# Tuning a minibinder against a bacterial nucleotidyltransferase domain

A lone arginine stood out on this site, projecting from a strand amid acidic and hydrophobic side chains. It belonged to the target, a bacterial polymerase beta nucleotidyltransferase domain-containing protein. Every structure and outcome here was computed, and none was tested at the bench.

The target sequence: MNTLSASKREKITTILTKVLNSEEGVTFAYLYGSFVTDNFFRDIDIFIYTSEDKDFFVYPVNVKEKLFDAVAKSGIDTFVVDSFDVRIINDDPYDIMIDILREGRLIVDKEPDIRKDYIERISDEYRVNYFILDEAYGEDR

The starting 88-residue minibinder: MSEGETFEELRERQKKERIAFAERQKDIQEKYMRREIFYAFSSRGGGLSKEERLDRLLKSDNPEIRALIRDYRKQQKRHEREEREARQ

Backbone model:
């Protein structure tokens, strides 16, 4: 468990943002989870939409290595490599992503129109499935 | 660090191990078409905690999936221990 000052967390966020902006495979990215919302956290959760045909399993490993290296180079030795929880969200289902898009912290936004389209798709999927559940409970209205 | 291994060698070995595991995870997910394998080891996944998702996968009737979860936990523990020892 980690407890870091707001100032130190902002330093870390700046480092993550710089690395992710330099990654050609990163179209937009969010931070979410206890690093953003809580006094204590274990992992830093990073959610990436990739613009290139990246391998969704291997690319996150390469990215977390770079994030770890950049943070360690800055003199922050709190983390191990796997403290950086990197995930490609291109194909994620709405139930996972709706809270991240609502409450997450956007840190990279290279293609705002692509991100807007993604948000609309997730929101539409959420509404359709919410609508189905509501119809089931409100049968024959 | 392991015996006779530099810090750079440790980092490169662990990276290769993480990539190999990711490729194994991909192959299993594609073979069995199970989306929950894709996000199994992320701290975020649906309404369940990571440990709850891993525990459910340990009850799978598929031995390859069970082995994947056990090997993940073993590799994670070993990597964390090795990284912390290298700092000392």

The binder's first helix lay along the target's Phe57, Val58, Val61 and Glu65. Its second helix and the following loop met that arginine, Arg87, and the nearby Asp45 and Asp85, while its fourth helix reached the target's Val80 and Asp82. The binder also had an arginine at position 87. Each mutant was made from the running best, initially the starting design.

## R11M + R35H + Y39W + S42Y

The binder's Arg11 formed salt bridges with the target's Glu65 and Asp69 and lay against Phe68. Binder Tyr39 touched target Arg87 and Ile96, Ser42 touched the same arginine, and Arg35 had no steady partner.

The thing to know about this set is that it greatly weakened the predicted interaction. No reliable pose emerged. Larger rings may have crowded the target's Arg87, but no edit could be singled out.

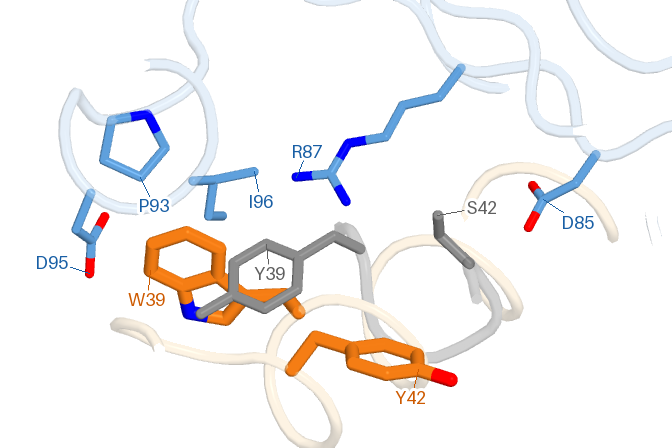
Y39W + S42Y laid onto the starting pose near target Arg87 and Ile96, with old side chains gray, new ones orange and target residues blue. Dashes in these pictures mark polar contacts in a single prediction; the text counts only contacts that most of the models share.

## I19V + E23K + G45E + R84P

Binder Ile19 rested on target Val58 and Val61. Glu23, Gly45 and Arg84 only grazed the target's Val58, Ile96 and Val80, respectively.

Carrying these edits, the binder formed a far weaker predicted interaction than the running best. Val19 kept the same partners and Lys23 settled against Val58, but binder Phe38 left target Phe56 and Phe57. Losing a flexible loop glycine or putting proline in a helix could have disturbed the backbone.

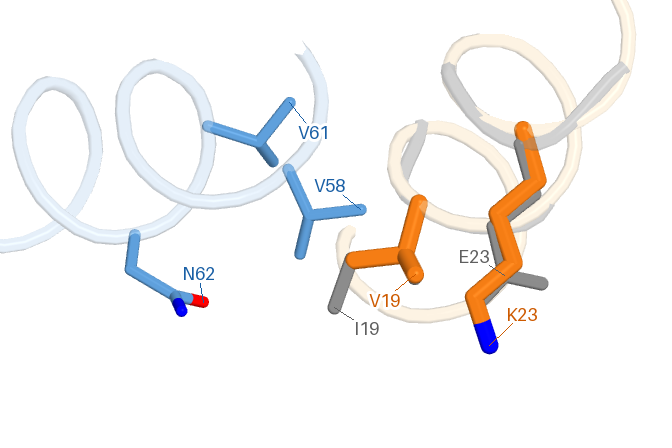
I19V + E23K beside target Val58, Val61 and Asn62.

## R18L

Arg18, in the binder's first helix, lay across target Val61 and Val81 and paired with Glu65 and Asp82.

With R18L, the predicted result was an improvement in binding, and this mutant became the running best. Leu18 kept only Val61. Elsewhere, binder Arg35 gained a salt bridge to target Asp95, and binder Gln76 a hydrogen bond to Asp82. The salt bridges from position 18 were apparently dispensable, and the gain may have come from these adjustments.

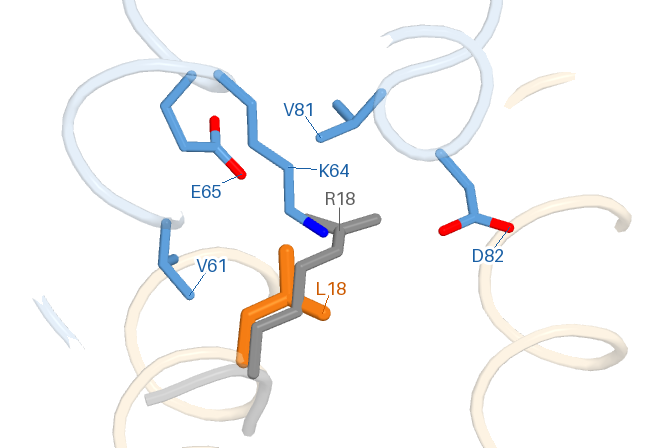
R18L among target Val61, Glu65, Val81 and Asp82.

## Q76V

Gln76, in the binder's fourth helix, now hydrogen-bonded to target Asp82.

Q76V left the predicted interaction essentially alone and was not kept. Valine still touched Asp82 but could not donate a side-chain hydrogen bond, suggesting that the bond was worth little.

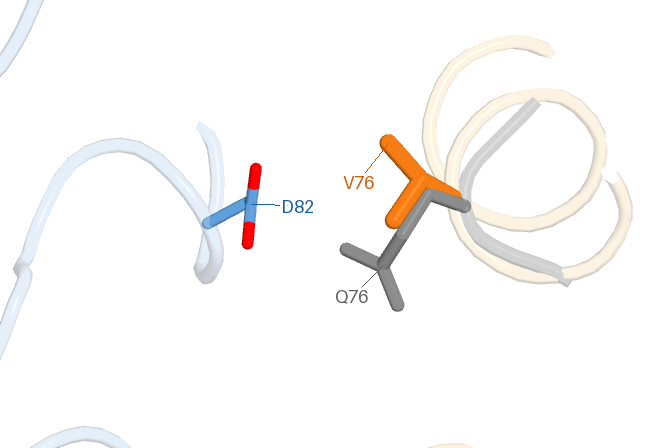
Q76V next to target Asp82.

## K26M + Q29I + Y39D + S42Q

Binder Lys26 paired with target Asp55 and, like Gln29, leaned on Phe57. Binder Tyr39 covered target Arg87, Asp92 and Ile96 and hydrogen-bonded to Asp92, while Ser42 hydrogen-bonded to Arg87.

This mutant's modelled interaction was far weaker than that of the running best, with no dependable pose. Replacing a ring with a carboxylate near the target's Asp92 was a plausible cause, as was losing the salt bridge to Asp55.

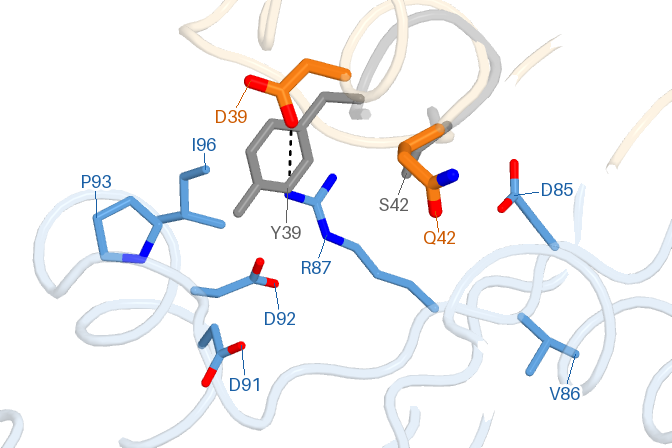
Y39D + S42Q near target Asp85, Arg87, Asp92 and Ile96.

## L18R + F38Y + Y72H + E83L

Binder Leu18 touched target Val61, and Phe38 sat against Phe56, Phe57 and Arg87. In the binder's fourth helix, Tyr72 brushed target Asp82 and Glu83 lay on Val80.

Taking on all four brought a predicted improvement in binding, and they were carried forward as the running best. Tyr38 kept the ring's contacts and added a hydrogen bond to the backbone of target Ile88. Leu83 reached target Phe68 as well as Val80, a natural setting for a hydrophobic side chain. The restored Arg18 paired with Glu65 and touched Val81, while His72 had no steady partner. Tyr38 and Leu83 looked the likeliest contributors, though neither was tested alone.

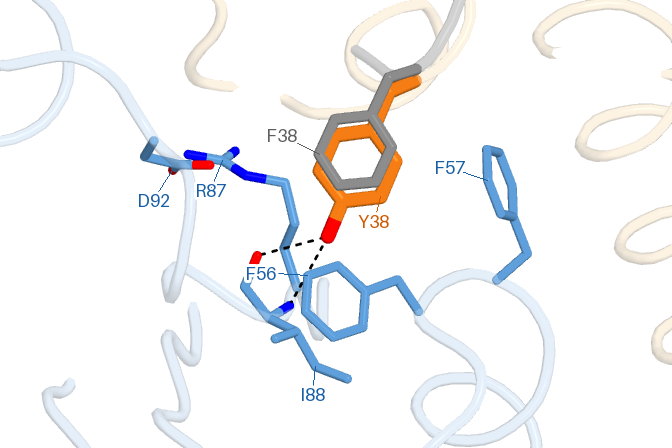
F38Y among target Phe56, Phe57, Arg87 and Ile88.

## R44K

Arg44, in the binder's loop, lay on target Tyr32 and Phe47 and paired with Asp45. Its backbone hydrogen-bonded to the target's Arg87.

R44K made little difference to the predicted interaction, so the running best stood. Lysine kept Phe47 and the backbone bond, reached Ile96 and Ile100, and paired with Asp99 instead. One acidic partner seemed to substitute for another.

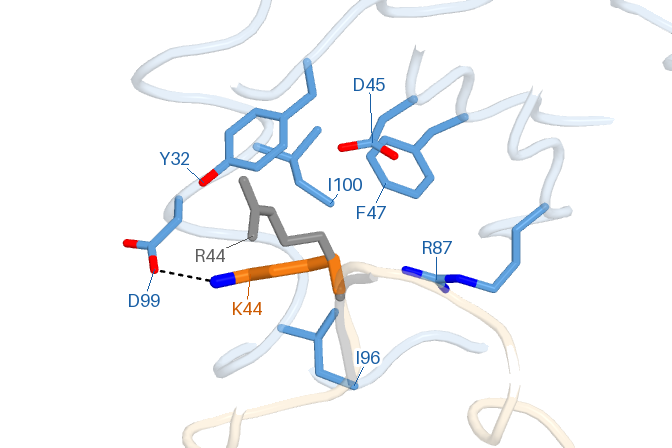
R44K with target Tyr32, Asp45, Phe47 and Asp99.

## K26Y + S43K + G46F + R87I

Binder Lys26 met target Asp55 and Phe57, Ser43 hydrogen-bonded to Asp45 and Asp85, and Gly46 skimmed Asp95 and Ile96. The binder's Arg87 touched target Phe68 and bonded to the backbone of Asp77 and Phe79.

With these edits, the computed interaction fell far below that of the running best, and no pose was trustworthy. The loop may have lacked room for lysine and phenylalanine, although the other edits also removed polar contacts.

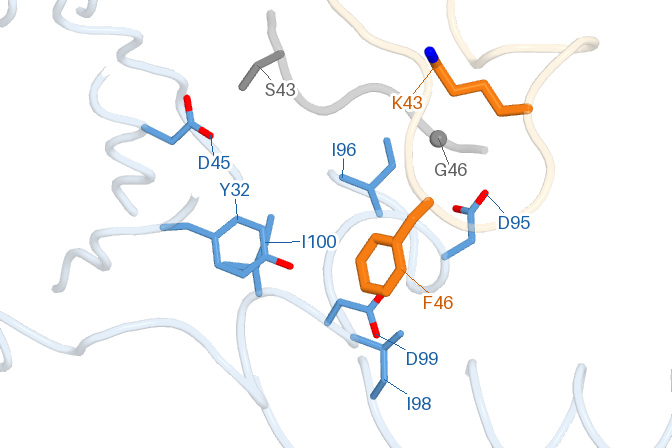
S43K + G46F laid onto the earlier pose near target Tyr32, Asp45, Asp95 and Ile96.

## R44Y

Binder Arg44 still lay over target Tyr32 and Phe47, paired with Asp45.

Giving the binder R44Y produced no real change in predicted binding, and it was set aside. Tyrosine touched target Tyr32, Ile96 and Ile100 and hydrogen-bonded to Asp99, so positive charge appeared unnecessary. Arginine, lysine and tyrosine all offered a long reach with a polar tip, and all kept the backbone bond to the target's Arg87.

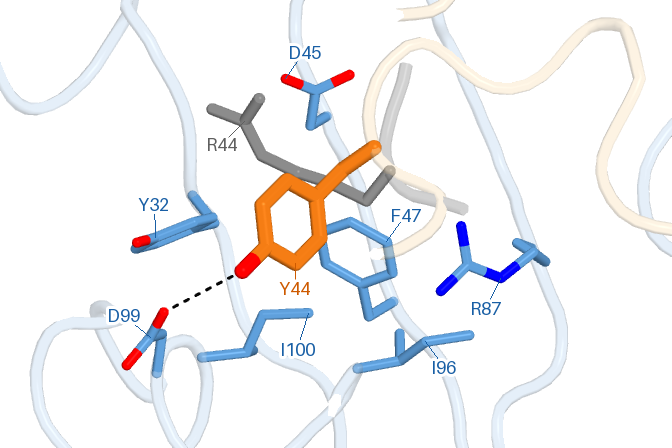
R44Y with target Tyr32, Ile96, Asp99 and Ile100.

## Q14R + E23D + Y39W + R44I

Binder Gln14 and Glu23 lightly touched target Glu65 and Val58, respectively. Tyr39 lay over the target's Arg87, Asp92 and Ile96, and Arg44 over Tyr32, Asp45 and Phe47.

Together, these edits sharply weakened the predicted interaction, and the binder adopted a different pose. Trp39 touched target Arg87 and hydrogen-bonded to Asp85, while the other new residues found no steady partners. Changing neighboring anchors at 39 and 44 may have unseated the binder.

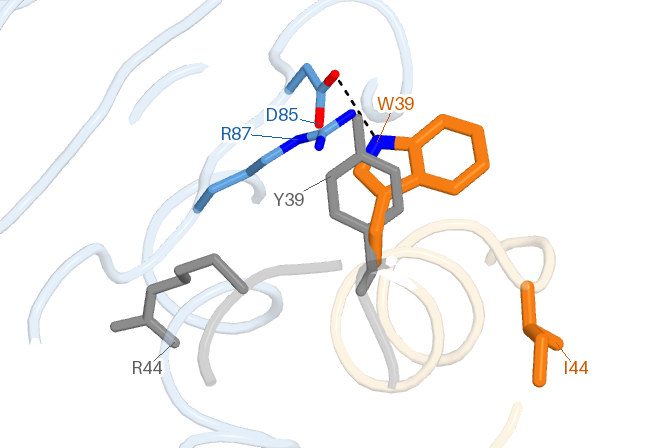
Y39W + R44I near target Asp85 and Arg87, with the earlier binder superimposed.

## R11L

Arg11, early in the binder's first helix, paired with target Glu65 and Asp69 and rested on Phe68.

Carrying R11L, the binder roughly matched the running best in predicted binding and did not replace it. Leucine retained only Phe68. The salt bridges probably added little, as is common when charges remain exposed to water.

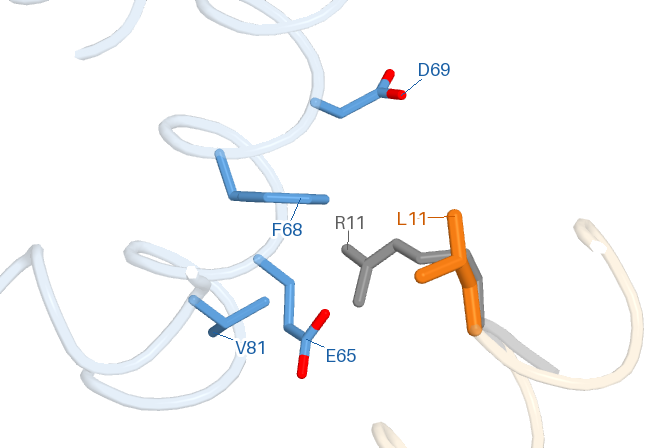
R11L beside target Glu65, Phe68 and Asp69.

## K15L

A helical turn along, binder Lys15 lay against target Glu65 without forming a salt bridge.

Swapping in leucine yielded no appreciable change in predicted binding, and Lys15 stayed. Leu15 also touched Glu65, suggesting that this contact did not depend on charge.

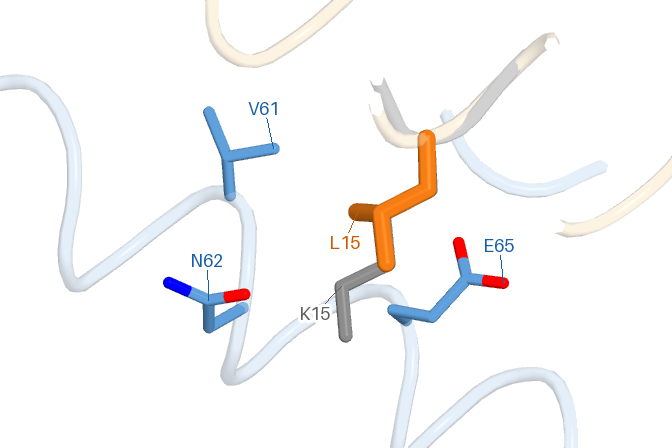
K15L near target Val61, Asn62 and Glu65.

## Q14F + K15H + R18I + Y39F

Binder Gln14, Lys15 and Arg18 all met target Glu65, with Arg18 also touching Val81. Binder Tyr39 lay on target Arg87 and Ile96 and hydrogen-bonded to Asp92.

This combination weakened the predicted interaction. Phe14 had no steady contact, His15 stayed on Glu65, and Ile18 touched Val61 and Val81. Phe39 kept the ring's packing but lost the hydrogen bond, and binder Ile19 and Ala22 slipped off target Val58. Either loss might have outweighed the salt bridges gained elsewhere.

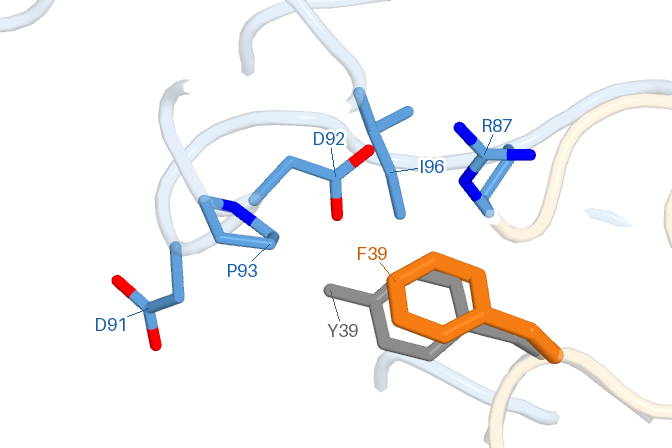
Y39F among target Arg87, Asp92, Pro93 and Ile96.

## F41Y + S42E + S43V + R44H

In the binder's loop, Phe41 grazed target Asp85, Ser42 hydrogen-bonded to Arg87, and Ser43 to Asp45 and Asp85. Arg44 paired with Asp45 and covered Tyr32 and Phe47.

With the loop rewritten, the modelled interaction was much weaker than that of the running best. Tyr41 had no steady contact, Glu42 brought negative charge close to target Asp85, Val43 merely leaned on the target's Arg87, and His44 made only glancing contacts. Binder Tyr38 and Tyr39 lost contacts too. Repulsion and a dismantled hydrogen-bond network probably acted together.

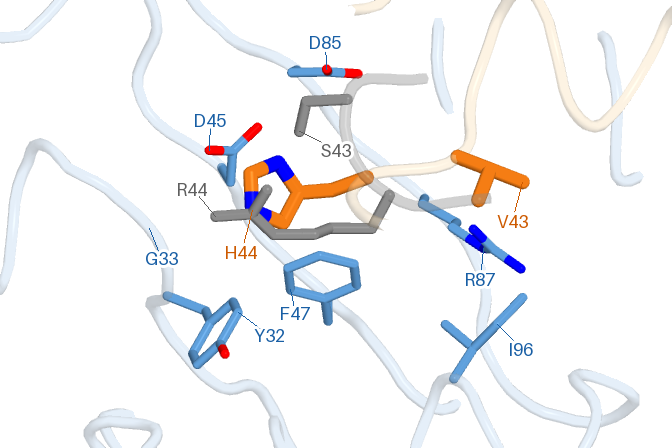
S43V + R44H near target Asp45, Phe47, Asp85 and Arg87.

## Q76M

Binder Gln76 both rested on and hydrogen-bonded to target Asp82.

With Q76M, predicted binding came out about the same, and the edit was dropped. Methionine kept the packing, and binder Arg18 picked up a salt bridge to Asp82. As with valine, the hydrogen bond seemed expendable.

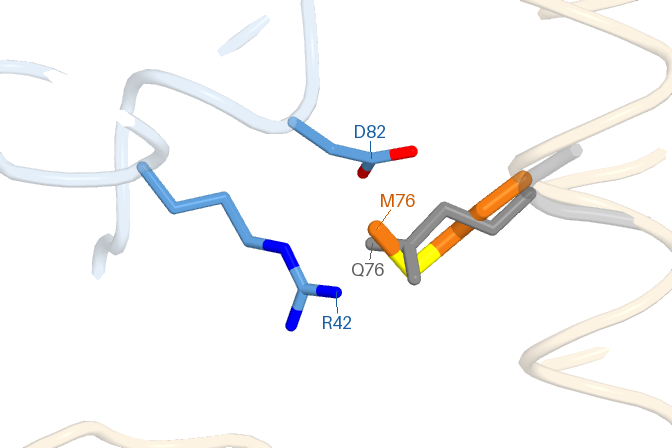
Q76M beside target Arg42 and Asp82.

## R87F

The binder's Arg87, near its C terminus, touched target Phe68 and Asp77 and hydrogen-bonded to the backbone of Asp77 and Phe79.

R87F left the predicted interaction much as it was and was not adopted. The phenylalanine made no steady contact at all, so the arginine's interactions were probably peripheral.

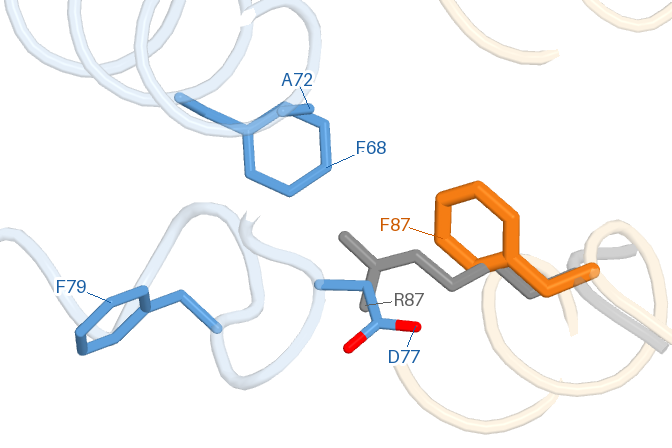
R87F near target Phe68, Asp77 and Phe79.

## Q14A + A22G + Q25V + E80D

Binder Ala22 nestled against target Phe57 and Val58, and Gln25 also lay on Phe57. Gln14 brushed target Glu65, and Glu80 touched Val80.

Bearing these edits, the binder had a far weaker predicted interaction than the running best and no convincing pose. Glycine, valine and aspartate all favor helices less than the residues they replaced, so the loss could reflect poorer helices as well as poorer packing on Phe57.

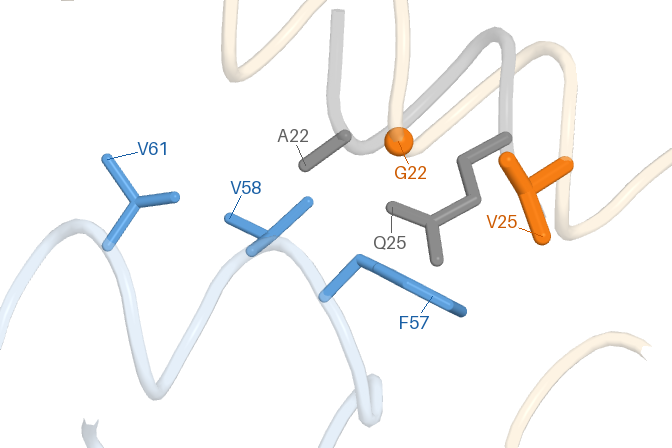
A22G + Q25V beside target Phe57, Val58 and Val61.

## R11A + R18A + A22I + K26Q

Binder Arg11, Arg18 and Lys26 supplied the first helix's salt bridges, to target Glu65, Asp69 and Asp55. Ala22 sat close against target Phe57 and Val58.

The predicted result was a large loss of binding, without a settled pose. Arg11 and Arg18 had each been replaceable by leucine, but alanine offers less surface, and removing several charges at once may have cost more. Isoleucine may also have been too bulky at 22.

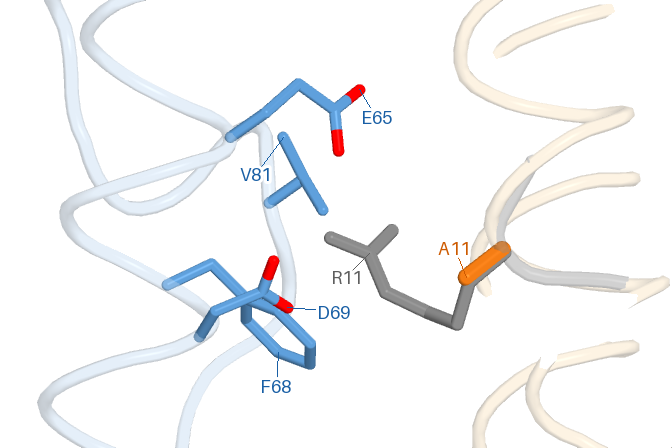
R11A laid onto the earlier pose near target Glu65, Phe68 and Asp69.

## K15P

Lys15, within the binder's first helix, rested against target Glu65.

K15P left the predicted interaction about level, and the running best was retained. Proline still touched Glu65, and binder Phe7 gained a contact with target Phe68. Proline usually disrupts a helix, and the contacts did not explain this tolerance.

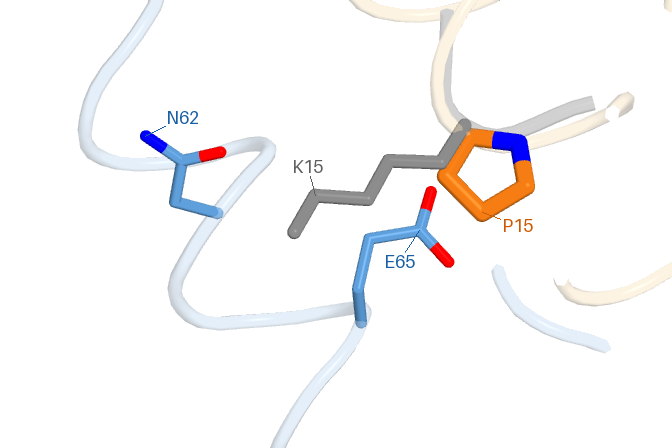
K15P next to target Asn62 and Glu65.

## What this target wants from a binder

The best design came from L18R + F38Y + Y72H + E83L and was predicted to bind far better than the start, with a confidently modelled interface. Because Arg18 had returned, its net edits were F38Y + Y72H + E83L.

Its sequence: MSEGETFEELRERQKKERIAFAERQKDIQEKYMRREIYYAFSSRGGGLSKEERLDRLLKSDNPEIRALIRDHRKQQKRHERELREARQ

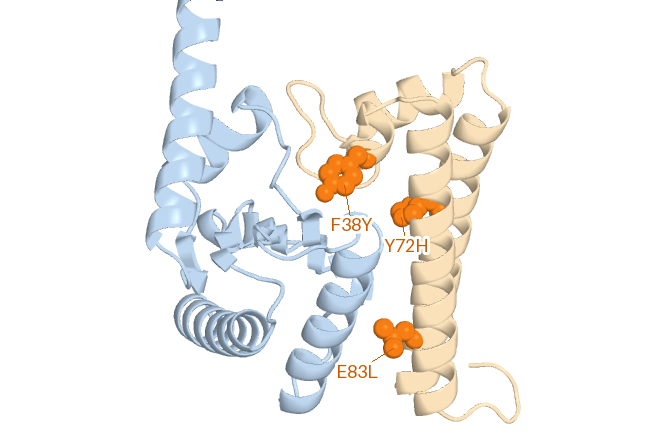
The final complex, with the target pale blue, the binder pale orange and side chains that differ from the start as orange spheres.

The predictions favor a binder anchored around the target's Arg87 and Phe57. That meant tyrosines at binder positions 38 and 39, packing their rings while hydrogen-bonding to the target's Ile88 backbone and Asp92. Small polar residues at 42 and 43 suited target Arg87, Asp45 and Asp85, while 44 accepted arginine, lysine or tyrosine. The favored design also kept Ala22 against target Phe57 and Val58, Lys26 beside Asp55, and a hydrophobic Leu83 on Phe68 and Val80. Apart from position 44, these preferences were inferred from grouped edits.

Binder positions 11, 15, 18, 76 and 87 each tolerated losing their charge or side-chain hydrogen bonds. The predictions argue against combinations that crowd the loop, put acids near the target's aspartates, replace Tyr39 or Ala22, or strip the first helix of its salt bridges all at once.